# Nanobody recognition of the imidazole glycerol phosphate synthase subunit HisH

The target was imidazole glycerol phosphate synthase subunit HisH from *Turneriella parva*.

Target sequence: MLRLGYPMSKNPRIALLDYGMGNIRSLQKAFEHLGATAKVTGDPREVEAADVLLLPGDGAFVRAMDNLRSRGLIDAIYGAHQKQKIIFGICIGFQLLFESSTEFTGAKGLGLVKGAITRLEKNAEAPAIPHIGWTTTEFKAKSRLGRGIHPHSMFYYVHSYAHRAEHMYAKATTSYGQMFTSVLEHENLFAAQFHPEKSHNAGLKLLANFLEAL

Starting nanobody, numbered sequentially along the chain: QVQLVESGGGLVQAGGSLRLACIASGRTSGIGVMAWFRQAPGKEREFVAAIYLIGGFTYYGESVKGRFTISRDNAKNTVYLQMNRLKPEDTAVYFCAAVKGFIGRSRIPGGYDFWGQGTQVTVSS

Backbone model:
């Protein structure tokens, strides 16, 4: 079938969404290090014109969704998804793809991926929340983002919430007192709960694999 | 401004090996990706392998994965293609290609600015 094809140009236009949630410069520099230009933009028209959307950010789920909404980016993201353009969510951007978060009383997300984001539980194996630091990430064999990454490679995490189950689209899982999905890949959707731009050579390899998959 | 010269081609029996080299010279500063493509008579150029000079990440075409290895000289703008377990369908002219900066999709021939003259590889049955 021809269904996988958003026709990707030789030099795809990559939009790095600036919606006021930070983590823009580090991610932009990581792509530039790999030789790819990611244009920082908060303009819905530039988002609509792009071939690839990077959804970055740190901080609160509710604030991130409010910022997307107030800046007119919700419809632009949905339009891109409808056209099967590539969307890559990173850290809070991973979480925003889901239907909801338990942050506050059930904040709604973009709803592109079934399921909810819930708070990590403190226990003997997770003595502090937020989860901060380098933790082993277990990629599945068919992961496109995980291709050629050594087993048990560590990635940098900073989050209090996660999808605390192995999602149907999971391509990697991570344990920090509980198991959670750390990488999603399904059709045009890609997402990582960790920060690949802060994860040294393994993170850089993951971003290179993303660029090669386009 | 950048010159690419391939070497190491020739005639080999099926099951054999060859090692190709590509030497970049001239204004080589800023080359980010080097690659091998091949073209059999009457066919379009086919991606063989690429290496990112930053990080050393490698990518392979499906038809050669597991049999061919791209590598580089750590100190130089030279890349190699080790071709093992060669088959008659590997017969082609092999071209070296390079680009300053990156294109992210190393398998796309149009993303490369510099090309070598090619070297013939012939695999007899």
């Amino acid at each position: 079938m021809l269904r996988l094809g958003y026709p990707m140009s030789k030099n795809p236009r990559i939009a790095l969404l600036d919606y006021g949630m930070g983590n823009i410069r580090s991610l932009q520099k990581a792509f530039e290090h790999l030789g790819a230009t990611a244009k920082v933009t908060g303009d819905p028209r530039e988002v609509e014109a792009a071939d690839v959307l990077l959804l970055p950010g740190d901080g609160a789920f509710v604030r991130a969704m409010d910022n997307l909404r107030s800046r007119g980016l919700i419809d632009a993201i949905y339009g891109a998804h409808q056209k099967q353009k590539i969307i890559f969510g990173i850290c809070i951007g991973f979480q925003l793809l889901f239907e909801s978060s338990t942050e506050f009383t059930g904040a709604k997300g973009l709803g592109l991926v079934k399921g909810a984001i819930t708070r990590l539980e403190k226990n003997a194996e997770a003595p502090a929340i937020p989860h901060i630091g380098w933790t082993t990430t277990e990629f599945k064999a068919k992961s496109r983002l995980g291709r050629g990454i050594h087993p048990h490679s560590m990635f940098y995490y900073v989050h209090s919430y996660a999808h605390r189950a192995e999602h149907m689209y999971a391509k990697a899982t991570t344990s920090y007192g509980q198991m959670f999905t750390s990488v999603l890949e399904h059709e045009n959707l890609f997402a990582a709960q960790f920060h690949p731009e802060k994860s040294h050579n393994a993170g850089l390899k993951l971003l290179a694999n993303f660029l090669e998959a386009l | 401004q950048v010159q690419l010269v391939e070497s190491g081609g020739g005639l080999v029996q099926a099951g054999g090996s060859l090692r190709l080299a590509c030497i970049a010279s001239g204004r080589t500063s800023g080359i980010g990706v080097m690659a091998w493509f091949r073209q059999a008579p009457g066919k379009e150029r086919e991606f063989v392998a690429a290496i990112y000079l930053i990080g050393g990440f490698t990518y392979y075409g499906e038809s050669v994965k597991g049999r061919f290895t791209i590598s580089r000289d750590n100190a130089k703008n030279t890349v190699y293609l080790q071709m093992n377990r060669l088959k008659p369908e590997d017969t082609a002219v092999y071209f070296c290609a390079a680009v300053k900066g990156f294109i992210g999709r190393s398998r796309i021939p149009g993303g490369y600015d510099f090309w070598g003259q090619g070297t013939q590889v012939t695999v007899s049955s």

All structures and outcomes described here were predicted by computation, and none was measured experimentally.

## 1. Gly110Pro

Gly110Pro, in the nanobody's CDR3, was predicted to be deleterious, so the starting design remained the current lead. Gly110 had only grazed target Lys10, and the mutant could not be placed reliably on the target. Proline may have restricted a backbone that needed glycine's freedom.

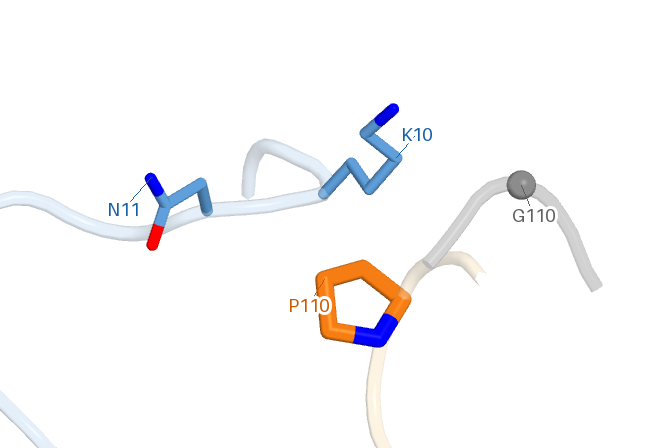
Gly110Pro overlaid on the earlier pose, with the old residue gray, the new one orange, and target Lys10 and Asn11 blue. The close-ups each come from a single predicted structure, whose polar contacts are dashed; the text goes by what most predictions agree on, which may be fewer bonds.

## 2. Ile54Pro + Gly110Phe

Computed binding went down with Ile54Pro + Gly110Phe. Ile54 in CDR2 had rested against target His33, while Gly110 lay near target Lys10. No dependable complex emerged, and either a distorted CDR2 or added bulk in CDR3 could have been responsible.

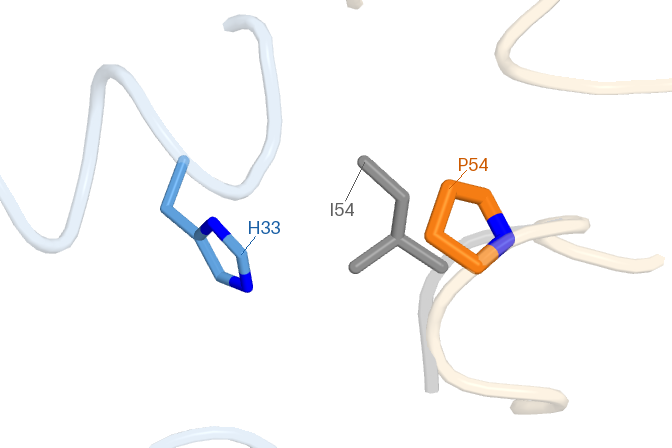
Ile54Pro overlaid on the earlier pose, beside target His33.

## 3. Gly104Asp + Arg105Gln

The CDR3 pair Gly104Asp + Arg105Gln gave a predicted loss. Gly104 had shared a backbone hydrogen bond with target Glu212, and Arg105 had bonded to the target backbone at Met8, Ser9 and Leu214. The mutant's placement was uncertain. Aspartate might have been repelled by Glu212, or glutamine might have lacked arginine's reach.

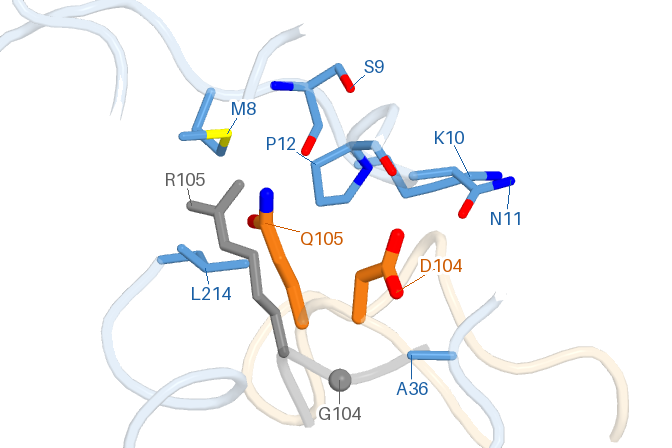
Gly104Asp + Arg105Gln on the earlier pose, with target Met8 to Pro12, Ala36 and Leu214.

## 4. Phe102Ser + Ser106Met

Phe102Ser + Ser106Met, also in CDR3, was predicted to diminish binding. Phe102 had covered target His33, Leu34 and Gly35, and Ser106 had hydrogen-bonded to target Glu212. The binding geometry became unclear, and the costs of removing the ring and the hydroxyl could not be separated.

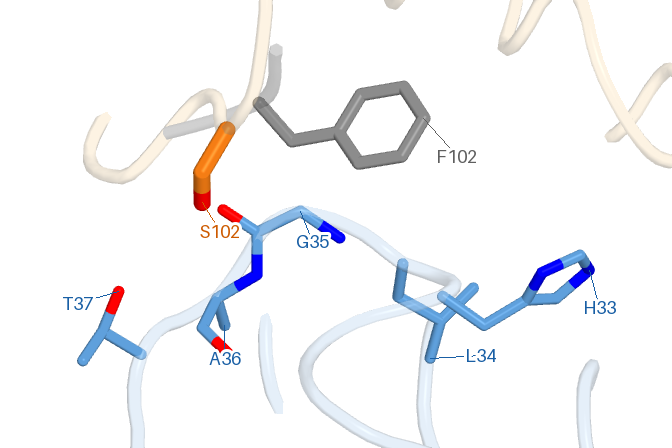
Phe102Ser on the earlier pose, with target His33 to Thr37.

## 5. Ser106Gly + Gly111Glu

With Ser106Gly + Gly111Glu, computed binding fell. The first mutation removed a hydroxyl suited to target Glu212, and the second enlarged a CDR3 residue that had brushed target Lys10. Glutamate could in principle pair with that lysine, but no reliable arrangement was found.

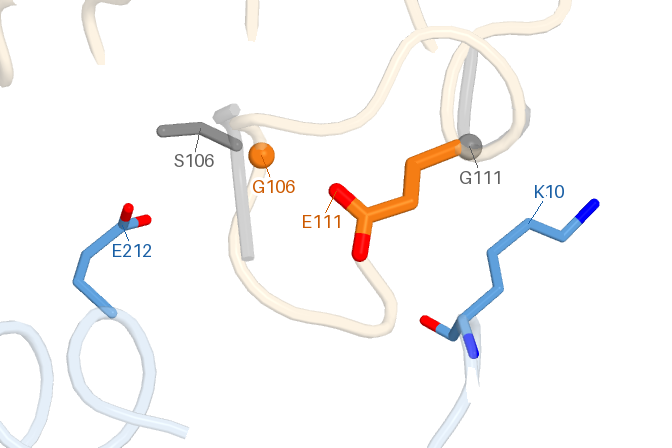
Ser106Gly + Gly111Glu on the earlier pose, with target Lys10 and Glu212.

## 6. Ile103Glu

Ile103Glu was predicted to be deleterious. This CDR3 isoleucine had made only marginal contact with target Lys10, too little to explain why the mutant lacked a well-defined complex. Repulsion from nearby target Glu212 was one possibility.

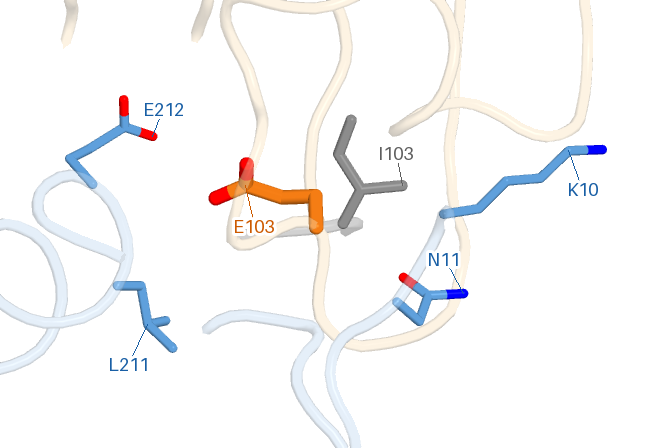
Ile103Glu with target Lys10, Asn11, Leu211 and Glu212.

## 7. Phe57Asn

A predicted loss followed Phe57Asn in CDR2. The phenyl ring had lain along a target helix, against Asn201, Leu204, Lys205 and Ala208. The mutant could not be positioned with confidence, probably because a small polar amide replaced that broad nonpolar contact poorly.

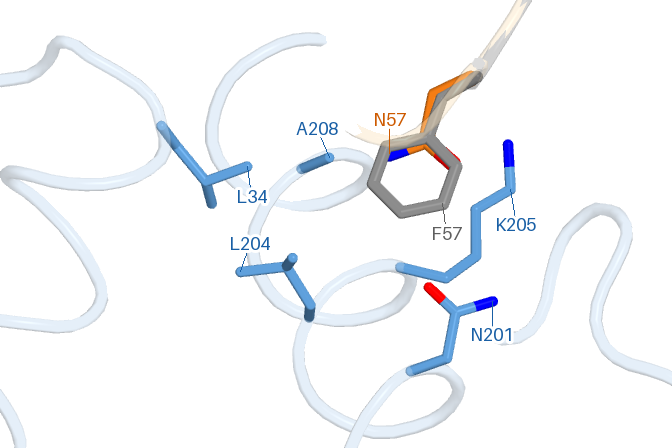
Phe57Asn on the earlier pose, with target Leu34, Asn201, Leu204, Lys205 and Ala208.

## 8. Gly32Ser + Ile103Lys

Gly32Ser + Ile103Lys was predicted to be beneficial, and this design became the current lead. In CDR1, Ser32 lightly touched target Leu34 and Gly35, where glycine had made no steady contact. Lys103 skimmed target Lys10, as isoleucine had, and also Asn11.

Elsewhere, binder Tyr52 gained packing against target Ala208 and binder Arg105 against target Glu212, while binder Gly104 lost its backbone bond to that glutamate. The mutations may therefore have acted indirectly, by resettling the loops.

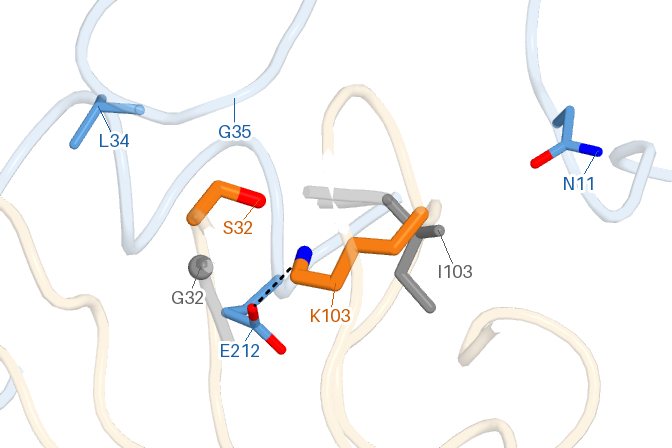
Gly32Ser + Ile103Lys with target Asn11, Leu34, Gly35 and Glu212.

## 9. Phe57Tyr + Arg105Met

Phe57Tyr + Arg105Met brought a large predicted loss against the new lead. Phe57 had contacted target Leu34, Leu204, Lys205 and Ala208, while Arg105 had hydrogen-bonded to the backbone of target Leu214. No trustworthy complex was obtained. Methionine's side chain could not donate such a bond, though tyrosine's added hydroxyl may also have fitted poorly.

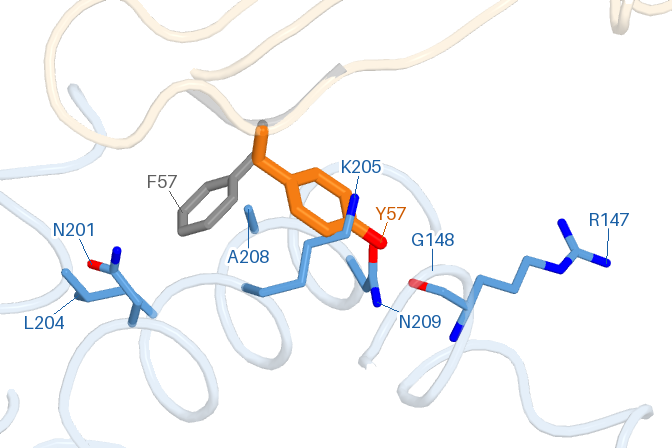
Phe57Tyr on the earlier pose, with target residues including Arg147, Leu204, Lys205 and Ala208.

## 10. Phe57Val + Arg105Gln

Computed binding dropped sharply with Phe57Val + Arg105Gln. Both side chains became shorter, and the nanobody's position was left unresolved. Valine probably covered less of the target helix, and glutamine may not have reached target Leu214.

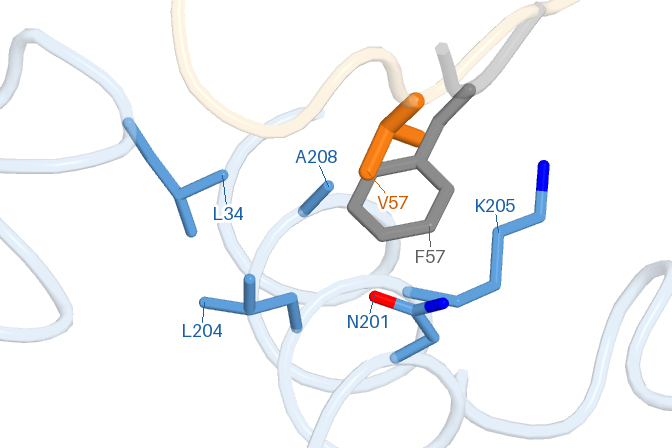
Phe57Val with target Leu34, Asn201, Leu204, Lys205 and Ala208.

## 11. Tyr52Pro + Phe57Val

Tyr52Pro + Phe57Val was predicted to be strongly deleterious. Tyr52 had nestled against target Leu34, Ala208 and Glu212 and hydrogen-bonded to the glutamate. Removing two aromatic rings presumably stripped CDR2 of much of its contact surface, and no clear binding mode remained.

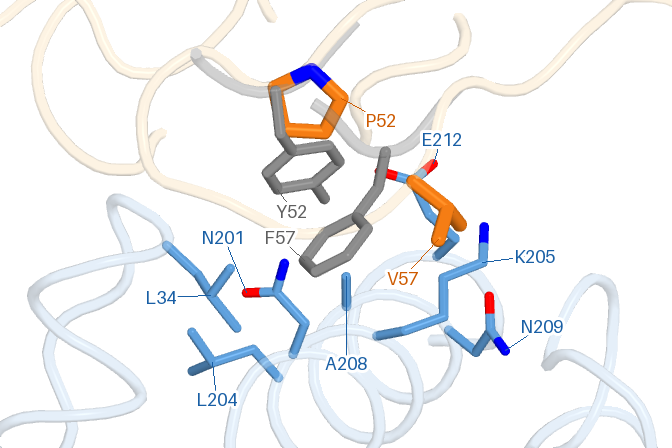
Tyr52Pro + Phe57Val on the earlier pose, with target residues including Leu34, Leu204, Ala208 and Glu212.

## 12. Tyr52Glu

On its own, Tyr52Glu was predicted to diminish binding greatly. It replaced a ring that donated a hydrogen bond to target Glu212 with another carboxylate. Charge repulsion and lost packing were both plausible reasons why the mutant found no settled position.

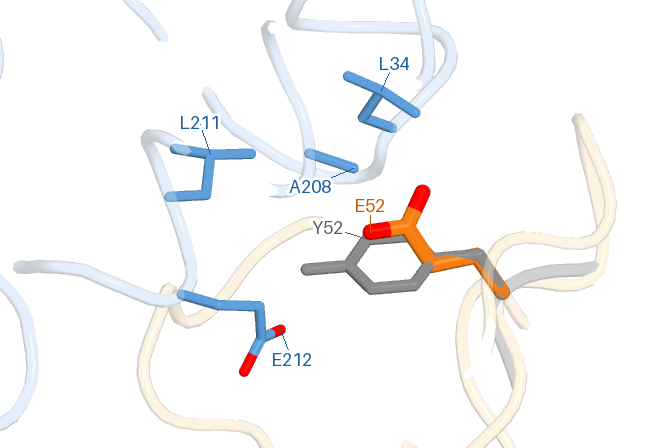
Tyr52Glu on the earlier pose, with target Leu34, Ala208, Leu211 and Glu212.

## 13. Tyr59Asn

Tyr59Asn in CDR2 sent computed binding steeply down. Tyr59 had lain against target Ala208, Asn209 and Glu212, hydrogen-bonding to both the backbone and side chain of Asn209. The mutant complex was poorly defined. Although able to form hydrogen bonds, asparagine was probably too short to span this surface.

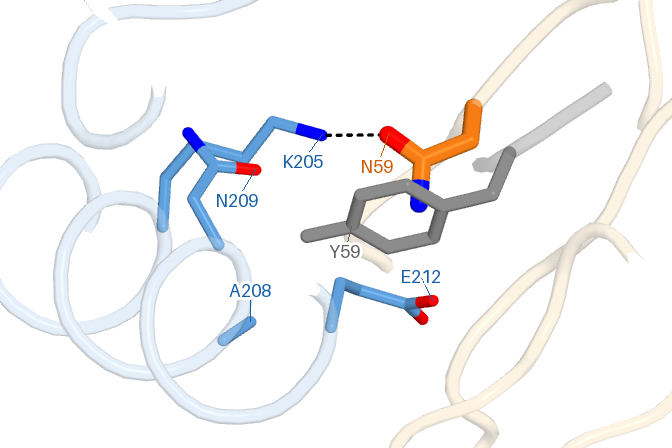
Tyr59Asn with target Lys205, Ala208, Asn209 and Glu212.

## 14. Tyr52Phe

Tyr52Phe gave a predicted loss. Without the hydroxyl, the hydrogen bond to target Glu212 vanished, and the ring only grazed target Leu34 and Ala208. Binder Arg105 also lost its packing against Glu212, and binder Ser106 its backbone bond to it.

A new salt bridge from binder Arg107 to Glu212 and packing of Arg105 against target Met8 did not compensate. The hydroxyl thus appeared to seat the ring, while the milder loss than with glutamate suggested that an uncharged ring still had value.

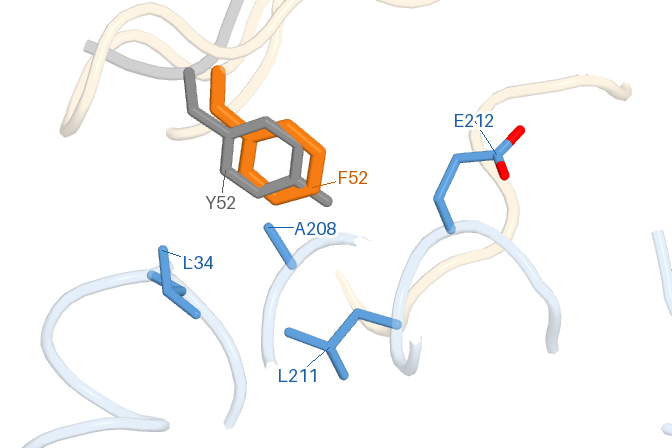
Tyr52Phe with target Leu34, Ala208, Leu211 and Glu212.

## 15. Ser32Gly

The reversion Ser32Gly was predicted to be highly deleterious. Because binder Lys103 was retained, this design isolated the serine and showed that the current lead depended on it. Its faint contacts with target Leu34 and Gly35 did not explain the loss of a reliable complex, but glycine may have left CDR1 too flexible.

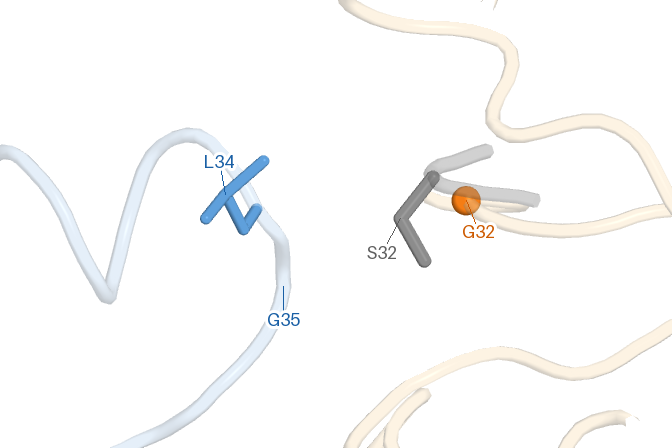
Ser32Gly with target Leu34 and Gly35.

## 16. Phe57Trp + Tyr59His

A large predicted loss accompanied Phe57Trp + Tyr59His. Both original rings had rested on the target helix around Ala208, and keeping the positions aromatic did not preserve a credible complex. Tryptophan may have been too bulky, or histidine too short to bond with target Asn209.

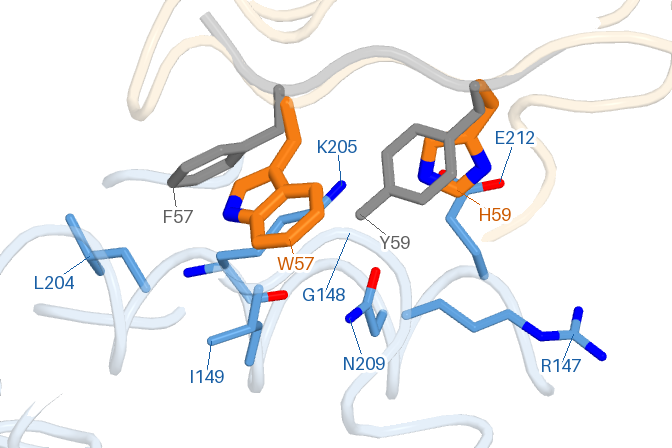
Phe57Trp + Tyr59His on the earlier pose, with target residues including Arg147, Leu204, Lys205 and Asn209.

## 17. Phe102His

Phe102His was predicted to boost binding greatly and was carried into the current lead. Phe102 had contacted target Pro12, Gly35, Ala36 and Leu211, with a backbone hydrogen bond to Gly35. His102 instead lay against target Asn11 and Thr37 and hydrogen-bonded to both. Binder Arg105 meanwhile exchanged packing against target Glu212 for Met8 and Pro12.

Imidazole probably suited these target loops because it kept a flat ring while offering nitrogen atoms to their polar groups.

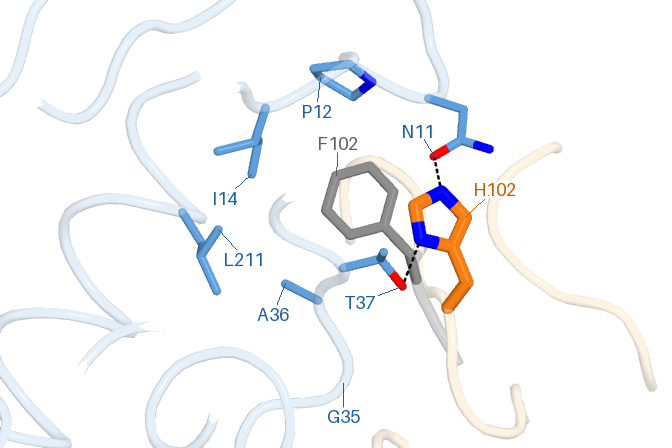
Phe102His with target residues including Asn11, Pro12, Gly35, Ala36 and Thr37.

## 18. Gly30Ser + Ile108Phe

Computed binding went up with Gly30Ser + Ile108Phe, and both mutations were kept. Position 30 in CDR1 made no steady target contact before or after, and Phe108 in CDR3 leaned on target Lys10 as isoleucine had. Binder His102 gained packing against target Ala36, while binder Phe57 lost it against target Leu34.

These contacts did not clearly explain the gain. A steadier CDR1 or a broader surface against the lysine could have contributed.

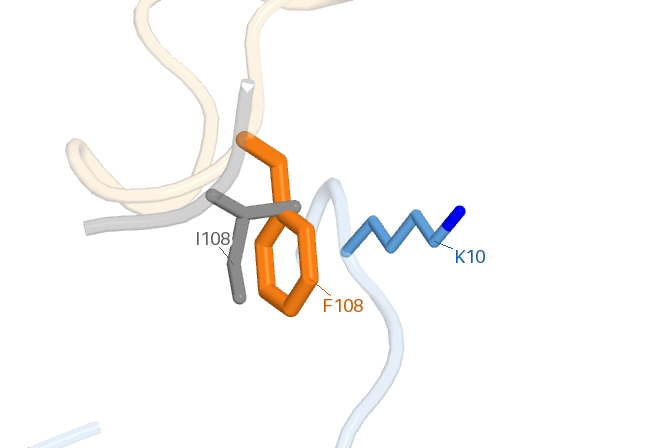
Ile108Phe beside target Lys10.

## The resulting nanobody and the target's preferences

Design 18 was the best overall, combining Gly30Ser + Gly32Ser + Phe102His + Ile103Lys + Ile108Phe. It had a confidently modelled interface and a large predicted gain over the start.

Final sequence: QVQLVESGGGLVQAGGSLRLACIASGRTSSISVMAWFRQAPGKEREFVAAIYLIGGFTYYGESVKGRFTISRDNAKNTVYLQMNRLKPEDTAVYFCAAVKGHKGRSRFPGGYDFWGQGTQVTVSS

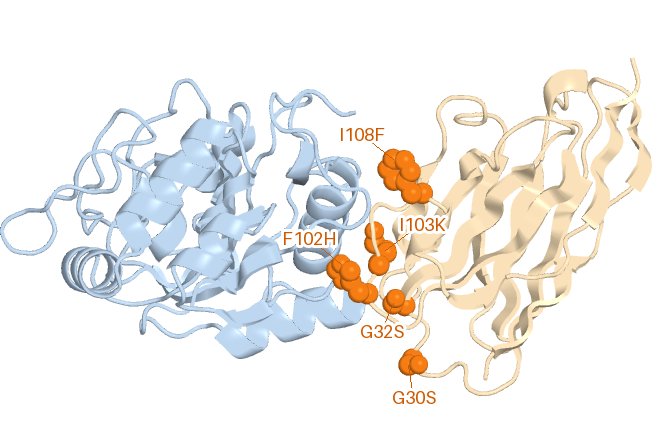
The final complex, with the target pale blue, the nanobody pale orange and side chains that differ from the start as orange spheres.

Against the target's helices, the predictions favored an aromatic CDR2: Tyr52 with its hydroxyl on target Glu212, Phe57 across target Leu204, Lys205 and Ala208, and Tyr59 bonding to target Asn209. Binder Ile54 added nonpolar contact with target His33.

Against the target's loops, they favored a polar ring at binder position 102, next to target Thr37. Binder Arg105 reached the target backbone at Met8 and Leu214, and binder Ser106 bonded to target Glu212, although neither was mutated alone. In the final model, binder Lys103 formed a salt bridge with Glu212, but its own benefit, like those of Ser30 and Phe108, was not established. Binder Ser32 mattered despite scant contact.

The predictions disfavored shrinking the CDR2 rings, removing hydrogen-bond donors to target Glu212, placing acidic side chains near that glutamate, and putting proline at binder position 110.